# Side-chain replacements in a helical minibinder against a WXG100 family protein

## The starting design

The starting design was a 68-residue minibinder of two helices joined by a loop, lying along the helices of its target, a WXG100 family type VII secretion target from Mycobacteriaceae. No binder was made or assayed, and all structures and binding effects are computed predictions.

Target sequence: MVSQVVGSNPESLLTASLNARAAAQRVNAQIEKAKGEFAQLNSDWTGTAADAAQKQGREMFEDQTAYRDKLYEVAKPLATGGKDLTEIRGSLKTAVDSAEDLWDVADNGAVTPGFWLRRLAAMSKVTAMVIESKRITVECDIKLKLAQFEAADRNTAYKIRKVGWDLT

Starting binder sequence: KKKRRKKIFKKVMEDLEDMWEIFKEIAEDIKELLKSYRFSDPDDIVKLFASIIDRQEFWIKYFEKQLE

Modelled complex:
Amino acid sequence: MVSQVVGSNPESLLTASLNARAAAQRVNAQIEKAKGEFAQLNSDWTGTAADAAQKQGREMFEDQTAYRDKLYEVAKPLATGGKDLTEIRGSLKTAVDSAEDLWDVADNGAVTPGFWLRRLAAMSKVTAMVIESKRITVECDIKLKLAQFEAADRNTAYKIRKVGWDLT
Amino acid sequence: KKKRRKKIFKKVMEDLEDMWEIFKEIAEDIKELLKSYRFSDPDDIVKLFASIIDRQEFWIKYFEKQLE
Repeated sequence: MVSQVVGSNPESLLTASLNARAAAQRVNAQIEKAKGEFAQLNSDWTGTAADAAQKQGREMFEDQTAYRDKLYEVAKPLATGGKDLTEIRGSLKTAVDSAEDLWDVADNGAVTPGFWLRRLAAMSKVTAMVIESKRITVECDIKLKLAQFEAADRNTAYKIRKVGWDLT
Repeated sequence: KKKRRKKIFKKVMEDLEDMWEIFKEIAEDIKELLKSYRFSDPDDIVKLFASIIDRQEFWIKYFEKQLE
């Protein structure tokens, strides 16, 4: 619906992307700190128990690195989705605002001639045919932008799902 | 020697707890930002972070057990 798209706030996805990247940087700093601390076990501890602890530590750091990487991975679809949705919202708003001078635009994207266009259409059949041709063009453009917004929204959701696929 | 190892394990555990809090914070932050956008289904991002948060709890318990 036009009102739902124009009234949406896809910019929040850009904020979420930046915050995910910032969190990844914070996690990375903690990983490096913990690696440095854990490495001190190697200086004077040997044997079977020490080997088991090293294996577990290595596995734990591999997990932390993977989780950090998930934050970077999820930031990407948030950024591209937010950018695409914001652009399509702006394009739709411009198209609707421009059309409303002469056309009536319904919330579902349907376009009908406004008062002046109805007067012109009544003057001749040739003029009515030209107005109907333009009506179809304006309506198709607006409905295409509505479909593009929905497709970008679903694509963003899919890409986020894909990030989490190997954790579940 | 044993005392030094426990001190090292405690520091690593504290670092894991800090990372755990970062993941909980970012999970909640992203969840709220997705609610403010007309996003049709945030379940996948919620599941991603829930899985990470659960795994962090596992590692924290492992290192906690080394302190006993």

The binder's first helix ran from target L41 and W45 to target S12, presenting nonpolar residues such as V12, L16, M19 and F23 and forming salt bridges from D15 and E25 to target K33 and R26. In the loop, binder Y37 hydrogen-bonded to target D153. The second helix ran back past target R161, Y67 and M60. Each mutant was built on, and compared with, the best design so far, termed the parent.

## F9->L/S40->E/D41->T

The first mutant evaluated was F9->L/S40->E/D41->T, and it was predicted to bind more tightly than the parent. Binder F9 had rested against target L41 and W45, whereas the smaller leucine reached only L41. Binder S40 had grazed target D153, but neither E40, T41 nor the earlier D41 held a steady contact. Binder V12 also gained contact with target E37. These changes did not clearly explain the gain or single out a replacement. All three were carried forward.

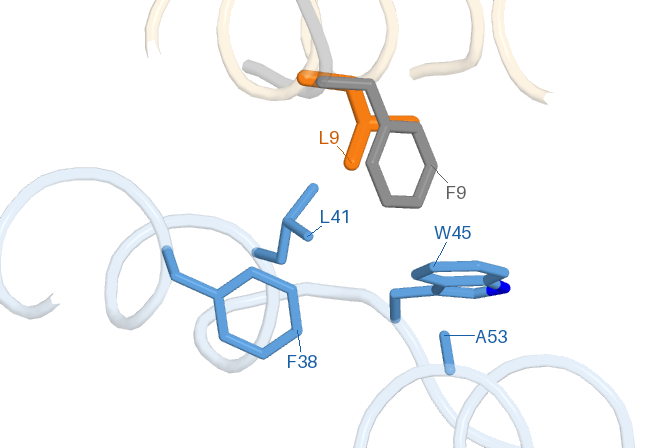
F9->L near target F38, L41 and W45, with the old side chain gray, the new one orange and target residues blue. Throughout, dashed lines are the polar contacts of just the one model drawn; some don't hold up in repeat predictions, and the text doesn't count them.

## L16->I/L48->F/R55->N

For the binder carrying L16->I/L48->F/R55->N, predicted association was disfavored relative to the parent. Binder I16 kept target M60 but lost Q64. At binder position 48, phenylalanine retained target K70 and L167 while trading V163 and G164 for Y67 and W165. Binder N55 hydrogen-bonded to target D63, Q64 and Y67, but a neutral amide could not preserve arginine's salt bridge to D63. The bridge from binder D44 to target R161 also disappeared. The cause could not be isolated, and the parent was retained.

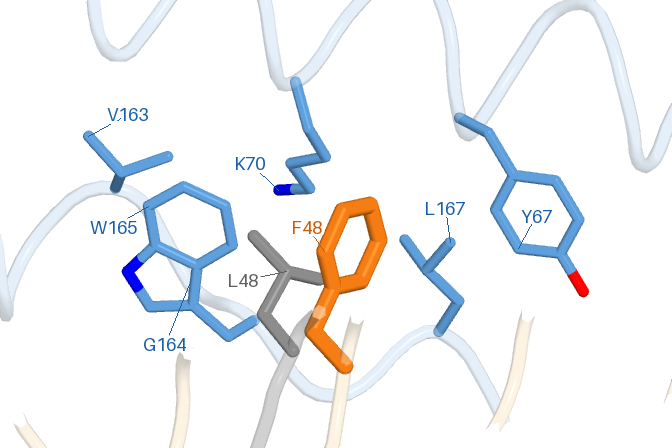
L48->F among target Y67, K70, V163, W165 and L167.

## Y37->H/R55->L/W59->Y

The predicted change in binding for Y37->H/R55->L/W59->Y was a large decrease. Binder H37 still hydrogen-bonded to target D153, but its smaller ring no longer reached L85 or F149. Binder L55 lay against target D63 without a charge to pair with it, and binder Y59 kept tryptophan's hydrogen bond to D63 while losing target E59. Preserving these hydrogen bonds was apparently not enough, and the mutant was discarded.

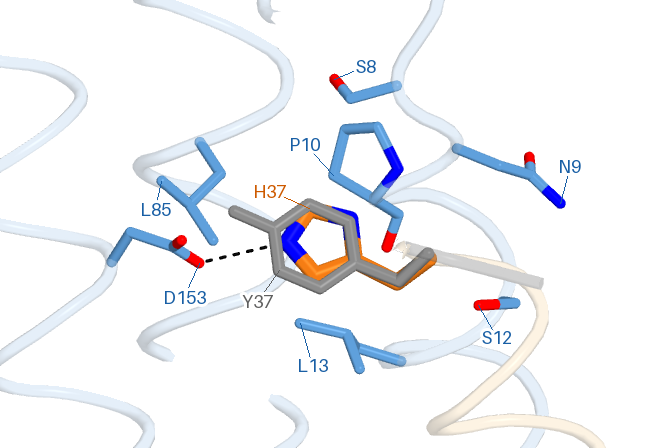
Y37->H beside target P10, L13, L85 and D153.

## L48->R

L48->R was evaluated alone, and the resulting binder was predicted to be far looser than the parent. The leucine, in the second helix, had nestled against target K70, V163, G164 and L167. Arginine lost K70 and V163 and gained W165, but formed no salt bridge. An unpaired positive charge probably suited this largely nonpolar patch poorly, particularly near a lysine. Leucine was kept.

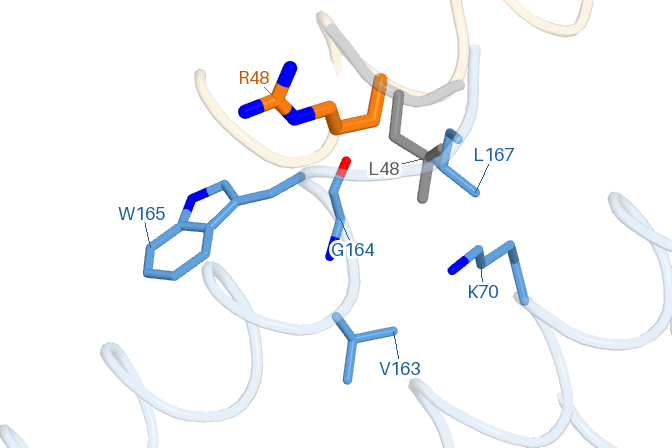
L48->R with target K70, V163, G164, W165 and L167.

## D18->I/S36->T/R55->Q

With D18->I/S36->T/R55->Q, modelled association was strongly disfavored relative to the parent. Binder D18 and S36 had hydrogen-bonded to target Q30 and S12, and binder R55 had paired with target D63. The binder adopted a different pose in which none of the new residues held a steady contact. These polar links may have helped align the helices, although their separate roles were unresolved. The mutant was dropped.

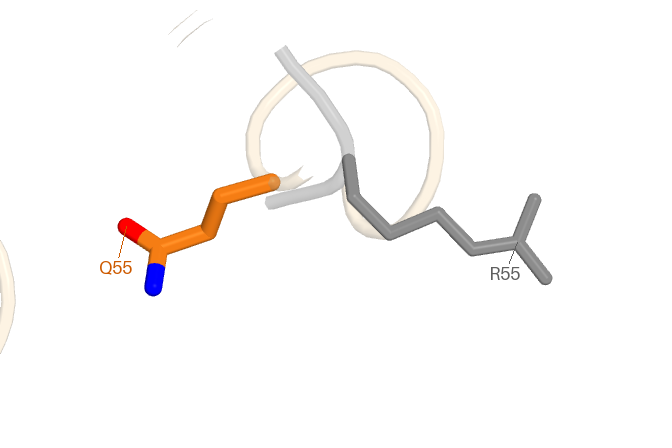
R55->Q, with the old binder laid onto the new pose and no target residue close enough to draw.

## V12->L/I30->L/F63->L

For V12->L/I30->L/F63->L, the computed change was a large loss of binding. The pose again shifted. Binder position 12 exchanged target F38 for L41, position 30 moved from the fringe of target A16, A20 and V74 to Y67, and position 63 left target F38 and M60 for K33 and A34. Since all three positions remained nonpolar, side-chain shape probably mattered. The parent was unchanged.

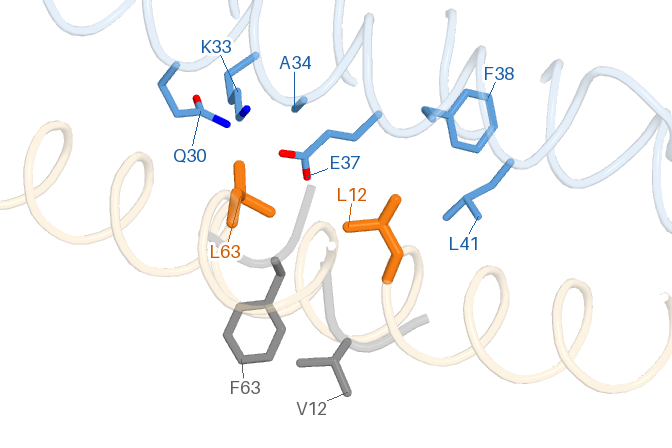
V12->L and F63->L near target K33, A34, E37, F38 and L41, with the old binder laid onto the new pose.

## V12->N

The single replacement V12->N gave a binder predicted to be much looser than the parent. Valine had sat against target E37 and F38, and with asparagine no reliable pose emerged. Asparagine is similar in size, but is polar and less suited to a helix. Burying its amide against the F38 ring was probably costly, and valine was retained.

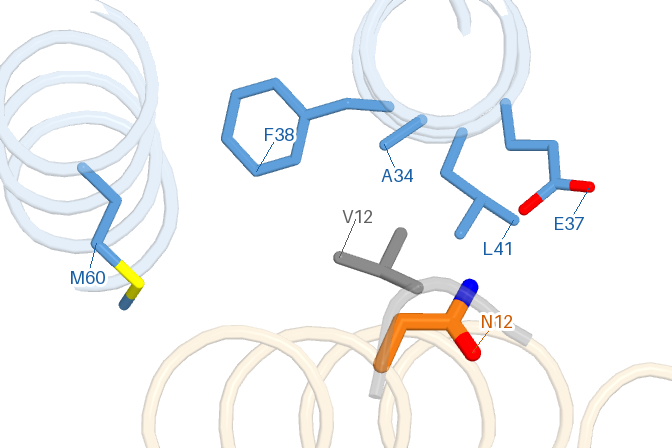
V12->N near target A34, E37, F38, L41 and M60.

## I30->R/Y37->K/F39->M

For the binder carrying I30->R/Y37->K/F39->M, association was predicted to be far less favorable than for the parent. Neither binder R30 nor K37 engaged the target steadily, so tyrosine's hydrogen bond to target D153 and its surrounding packing were lost. Binder position 39 moved from target D153, T156 and A157 to L13. Removing both rings may have loosened the loop, but the charge introduced at position 30 could also have contributed. None was adopted.

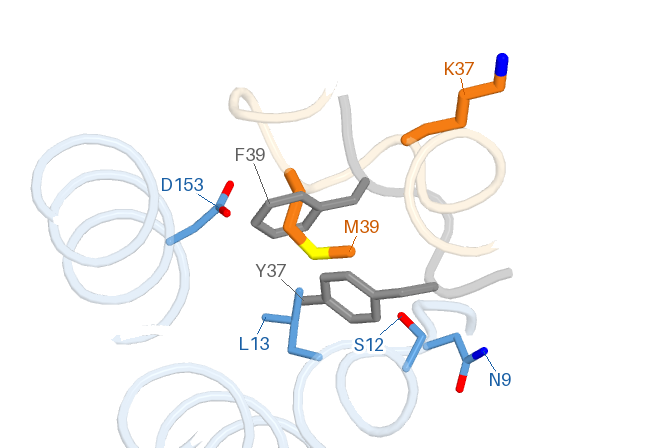
Y37->K and F39->M near target N9, S12, L13 and D153, with the old binder laid onto the new pose.

## F63->V

Predicted binding was essentially unchanged by F63->V. Near the binder's C-terminus, phenylalanine had covered target F38 and M60, whereas valine only brushed M60. Binder D18 and Q56 gained packing against target Q30 and Q64, respectively. The ring therefore appeared dispensable, but with no advantage to the mutant, the parent stood.

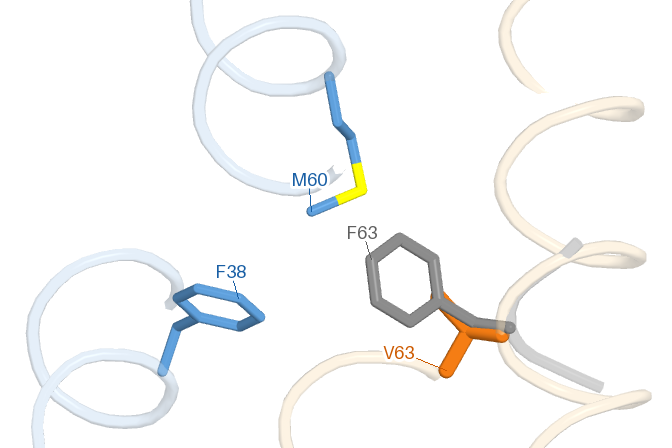
F63->V beside target F38 and M60.

## K1->R

When K1->R was evaluated, the binder was predicted to be about as tight as the parent. The N-terminal lysine had only skimmed target D44, and arginine found no steady partner. Binder L9 also lost contact with target L41. A swap that preserved charge at a probably mobile terminus appeared to matter little, and it was not kept.

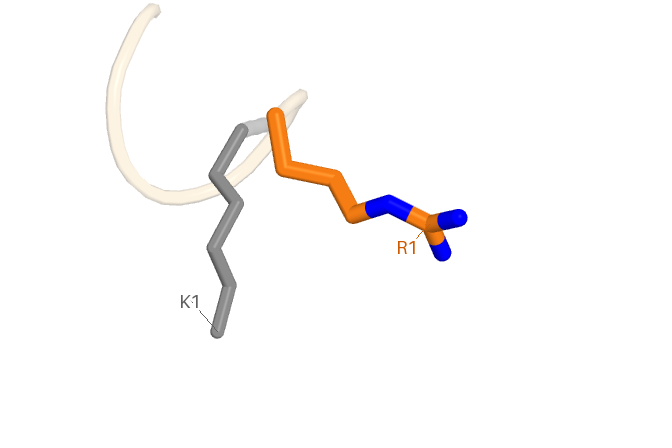
K1->R, with no target residue close enough to draw.

## D44->A

For the binder carrying D44->A, modelled association was favored over the parent. Binder D44, early in the second helix, had formed a salt bridge with target R161 and a hydrogen bond with W165. Alanine gave up both and settled against target A157, I160 and R161. Nearby, binder L34 gained target S12 and binder F39 gained Q4 and V5, while binder Y37 lost L13 and L85. Binder L9 lost target L41.

The small, helix-favoring side chain may have allowed a closer fit that outweighed the lost polar bonds. In this mutant, binder E40 formed salt bridges with target R154 and R161, and binder T41 hydrogen-bonded to target D153. It became the new parent.

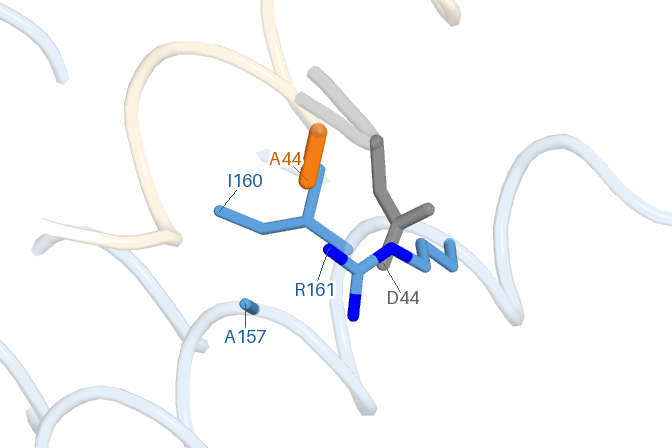
D44->A against target A157, I160 and R161, with the old binder laid onto the new pose.

## Y37->W/S51->L/W59->F

The computed effect of Y37->W/S51->L/W59->F was a large decrease in binding. Binder Y37 had hydrogen-bonded to target D153 and contacted S8, N9, P10 and F149, but the bulkier tryptophan made no steady contact. Binder L51 kept target L167 and added T168. Binder F59, lacking the indole NH, lost the hydrogen bond to target D63 as well as contact with E59 and M60. Either aromatic replacement could plausibly have contributed, and the mutant was set aside.

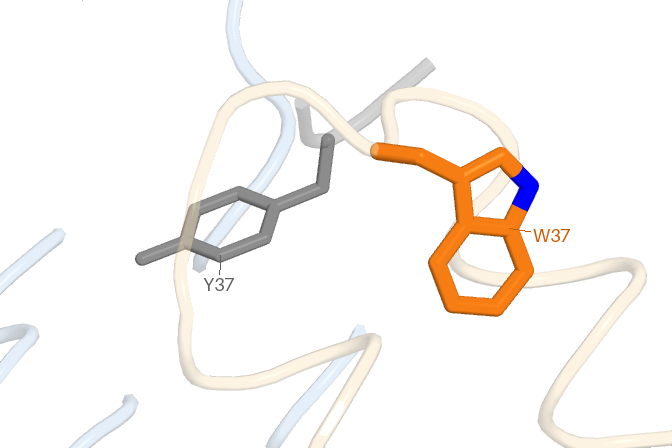
Y37->W, with the old binder laid onto the new pose and no target residue close enough to draw.

## K1->M

K1->M produced a binder predicted to be as tight as the parent. Neither lysine nor methionine contacted the target steadily. Together with the arginine result, this suggested that the binder's first residue contributed little, whether charged or not. The parent was retained.

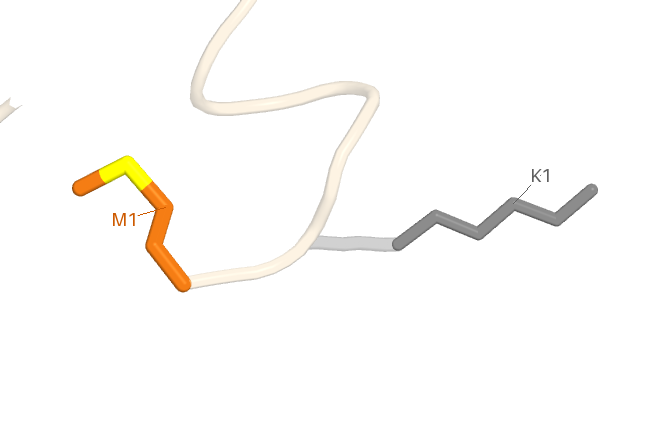
K1->M, with the old binder laid onto the new pose and no target residue close enough to draw.

## D15->W/I22->V/T41->K

With D15->W/I22->V/T41->K, predicted association was heavily disfavored relative to the parent. Binder W15 spread across target Q30, I31, A34, M60, F61 and Q64, but forfeited aspartate's salt bridge to K33. The shorter binder V22 kept target R26 and lost A23 and V27. Binder K41 lost threonine's hydrogen bonds to target D153, and the N-terminal segment lost contacts with target Q40 and L41. Tryptophan's broad packing apparently did not offset the combined losses, and the mutant was discarded.

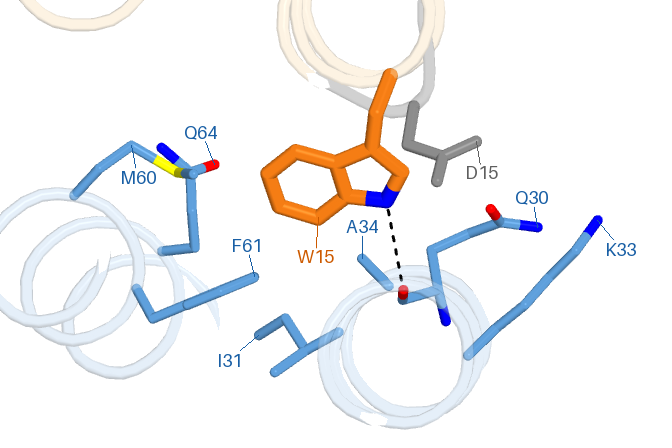
D15->W among target Q30, I31, K33, A34, M60, F61 and Q64.

## I8->G/L33->F/Q56->M

Predicted binding fell sharply with I8->G/L33->F/Q56->M. Binder I8 had lain against target Q40 and L41, whereas glycine, which also tends to destabilize helices, scarcely reached L41. Binder F33 stayed on target T15 and A16 and kept a backbone hydrogen bond to S12, but lost that to N9. Binder M56 traded a hydrogen bond with target Q64 for packing on Y67. No one replacement could be blamed, and none was carried forward.

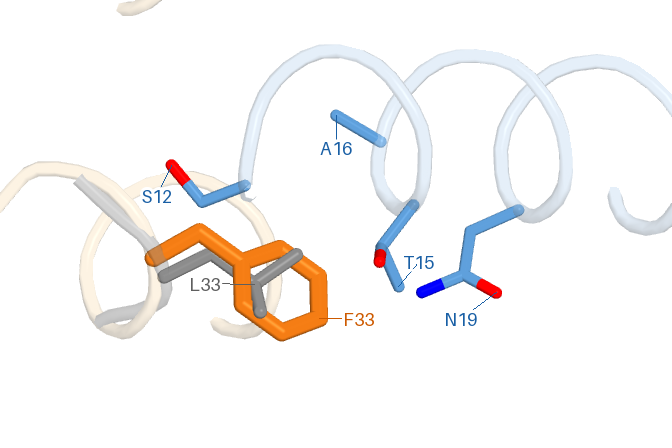
L33->F beside target S12, T15, A16 and N19.

## Y62->F

The binder with Y62->F was predicted to be about as tight as the parent. Both rings, late in the second helix, lay against target Q56, suggesting that the hydroxyl added little. Elsewhere, binder L9 and M19 gained packing on target L41 and V27, while binder R4 lost a hydrogen bond to the target Q40 backbone. The parent was kept.

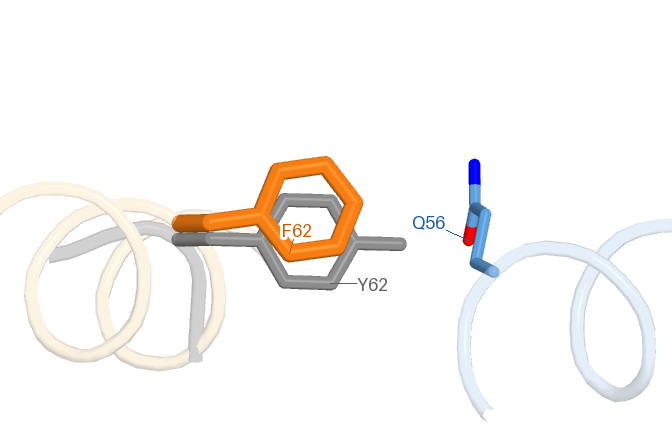
Y62->F against target Q56.

## The final design

The best design overall carried F9->L/S40->E/D41->T/D44->A. It was predicted to bind far better than the starting design, with a confidently modelled interface.

Final binder sequence: KKKRRKKILKKVMEDLEDMWEIFKEIAEDIKELLKSYRFETPDAIVKLFASIIDRQEFWIKYFEKQLE

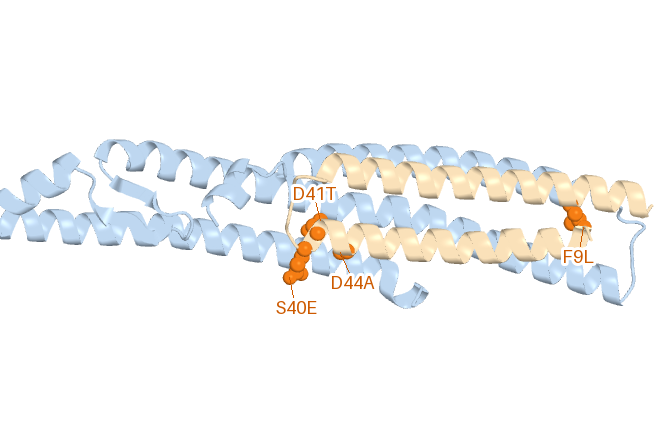
The final complex, with the target pale blue, the binder pale orange and side chains that differ from the start shown as orange spheres.

## What the predictions favored

The modelled interface rested on a nonpolar stripe that included binder V12, L16, M19, I22, F23 and I26, with L48, F49 and I52 opposite. Single replacements gave the firmest guidance: the predictions favored valine over asparagine at position 12 against target F38, leucine over arginine at 48 near target V163, and alanine over aspartate at 44 against target A157, I160 and R161.

Around the loop, the best model placed binder Y37, F39 and T41 on target D153, and binder E40 against target R154 and R161. Along the helices, it paired binder D15 with target K33, D18 with Q30, Q56 with Q64 and W59 with D63. Every mutant that altered these residues, or binder R55, was predicted to bind worse, but each carried several replacements, so the case for keeping any one was tentative.

Binder positions 1, 62 and 63 tolerated the single replacements tried. The predictions argued against polar or charged side chains at the nonpolar sites 12 and 48, and against assuming that a bulkier residue or the presence of a salt bridge means tighter binding.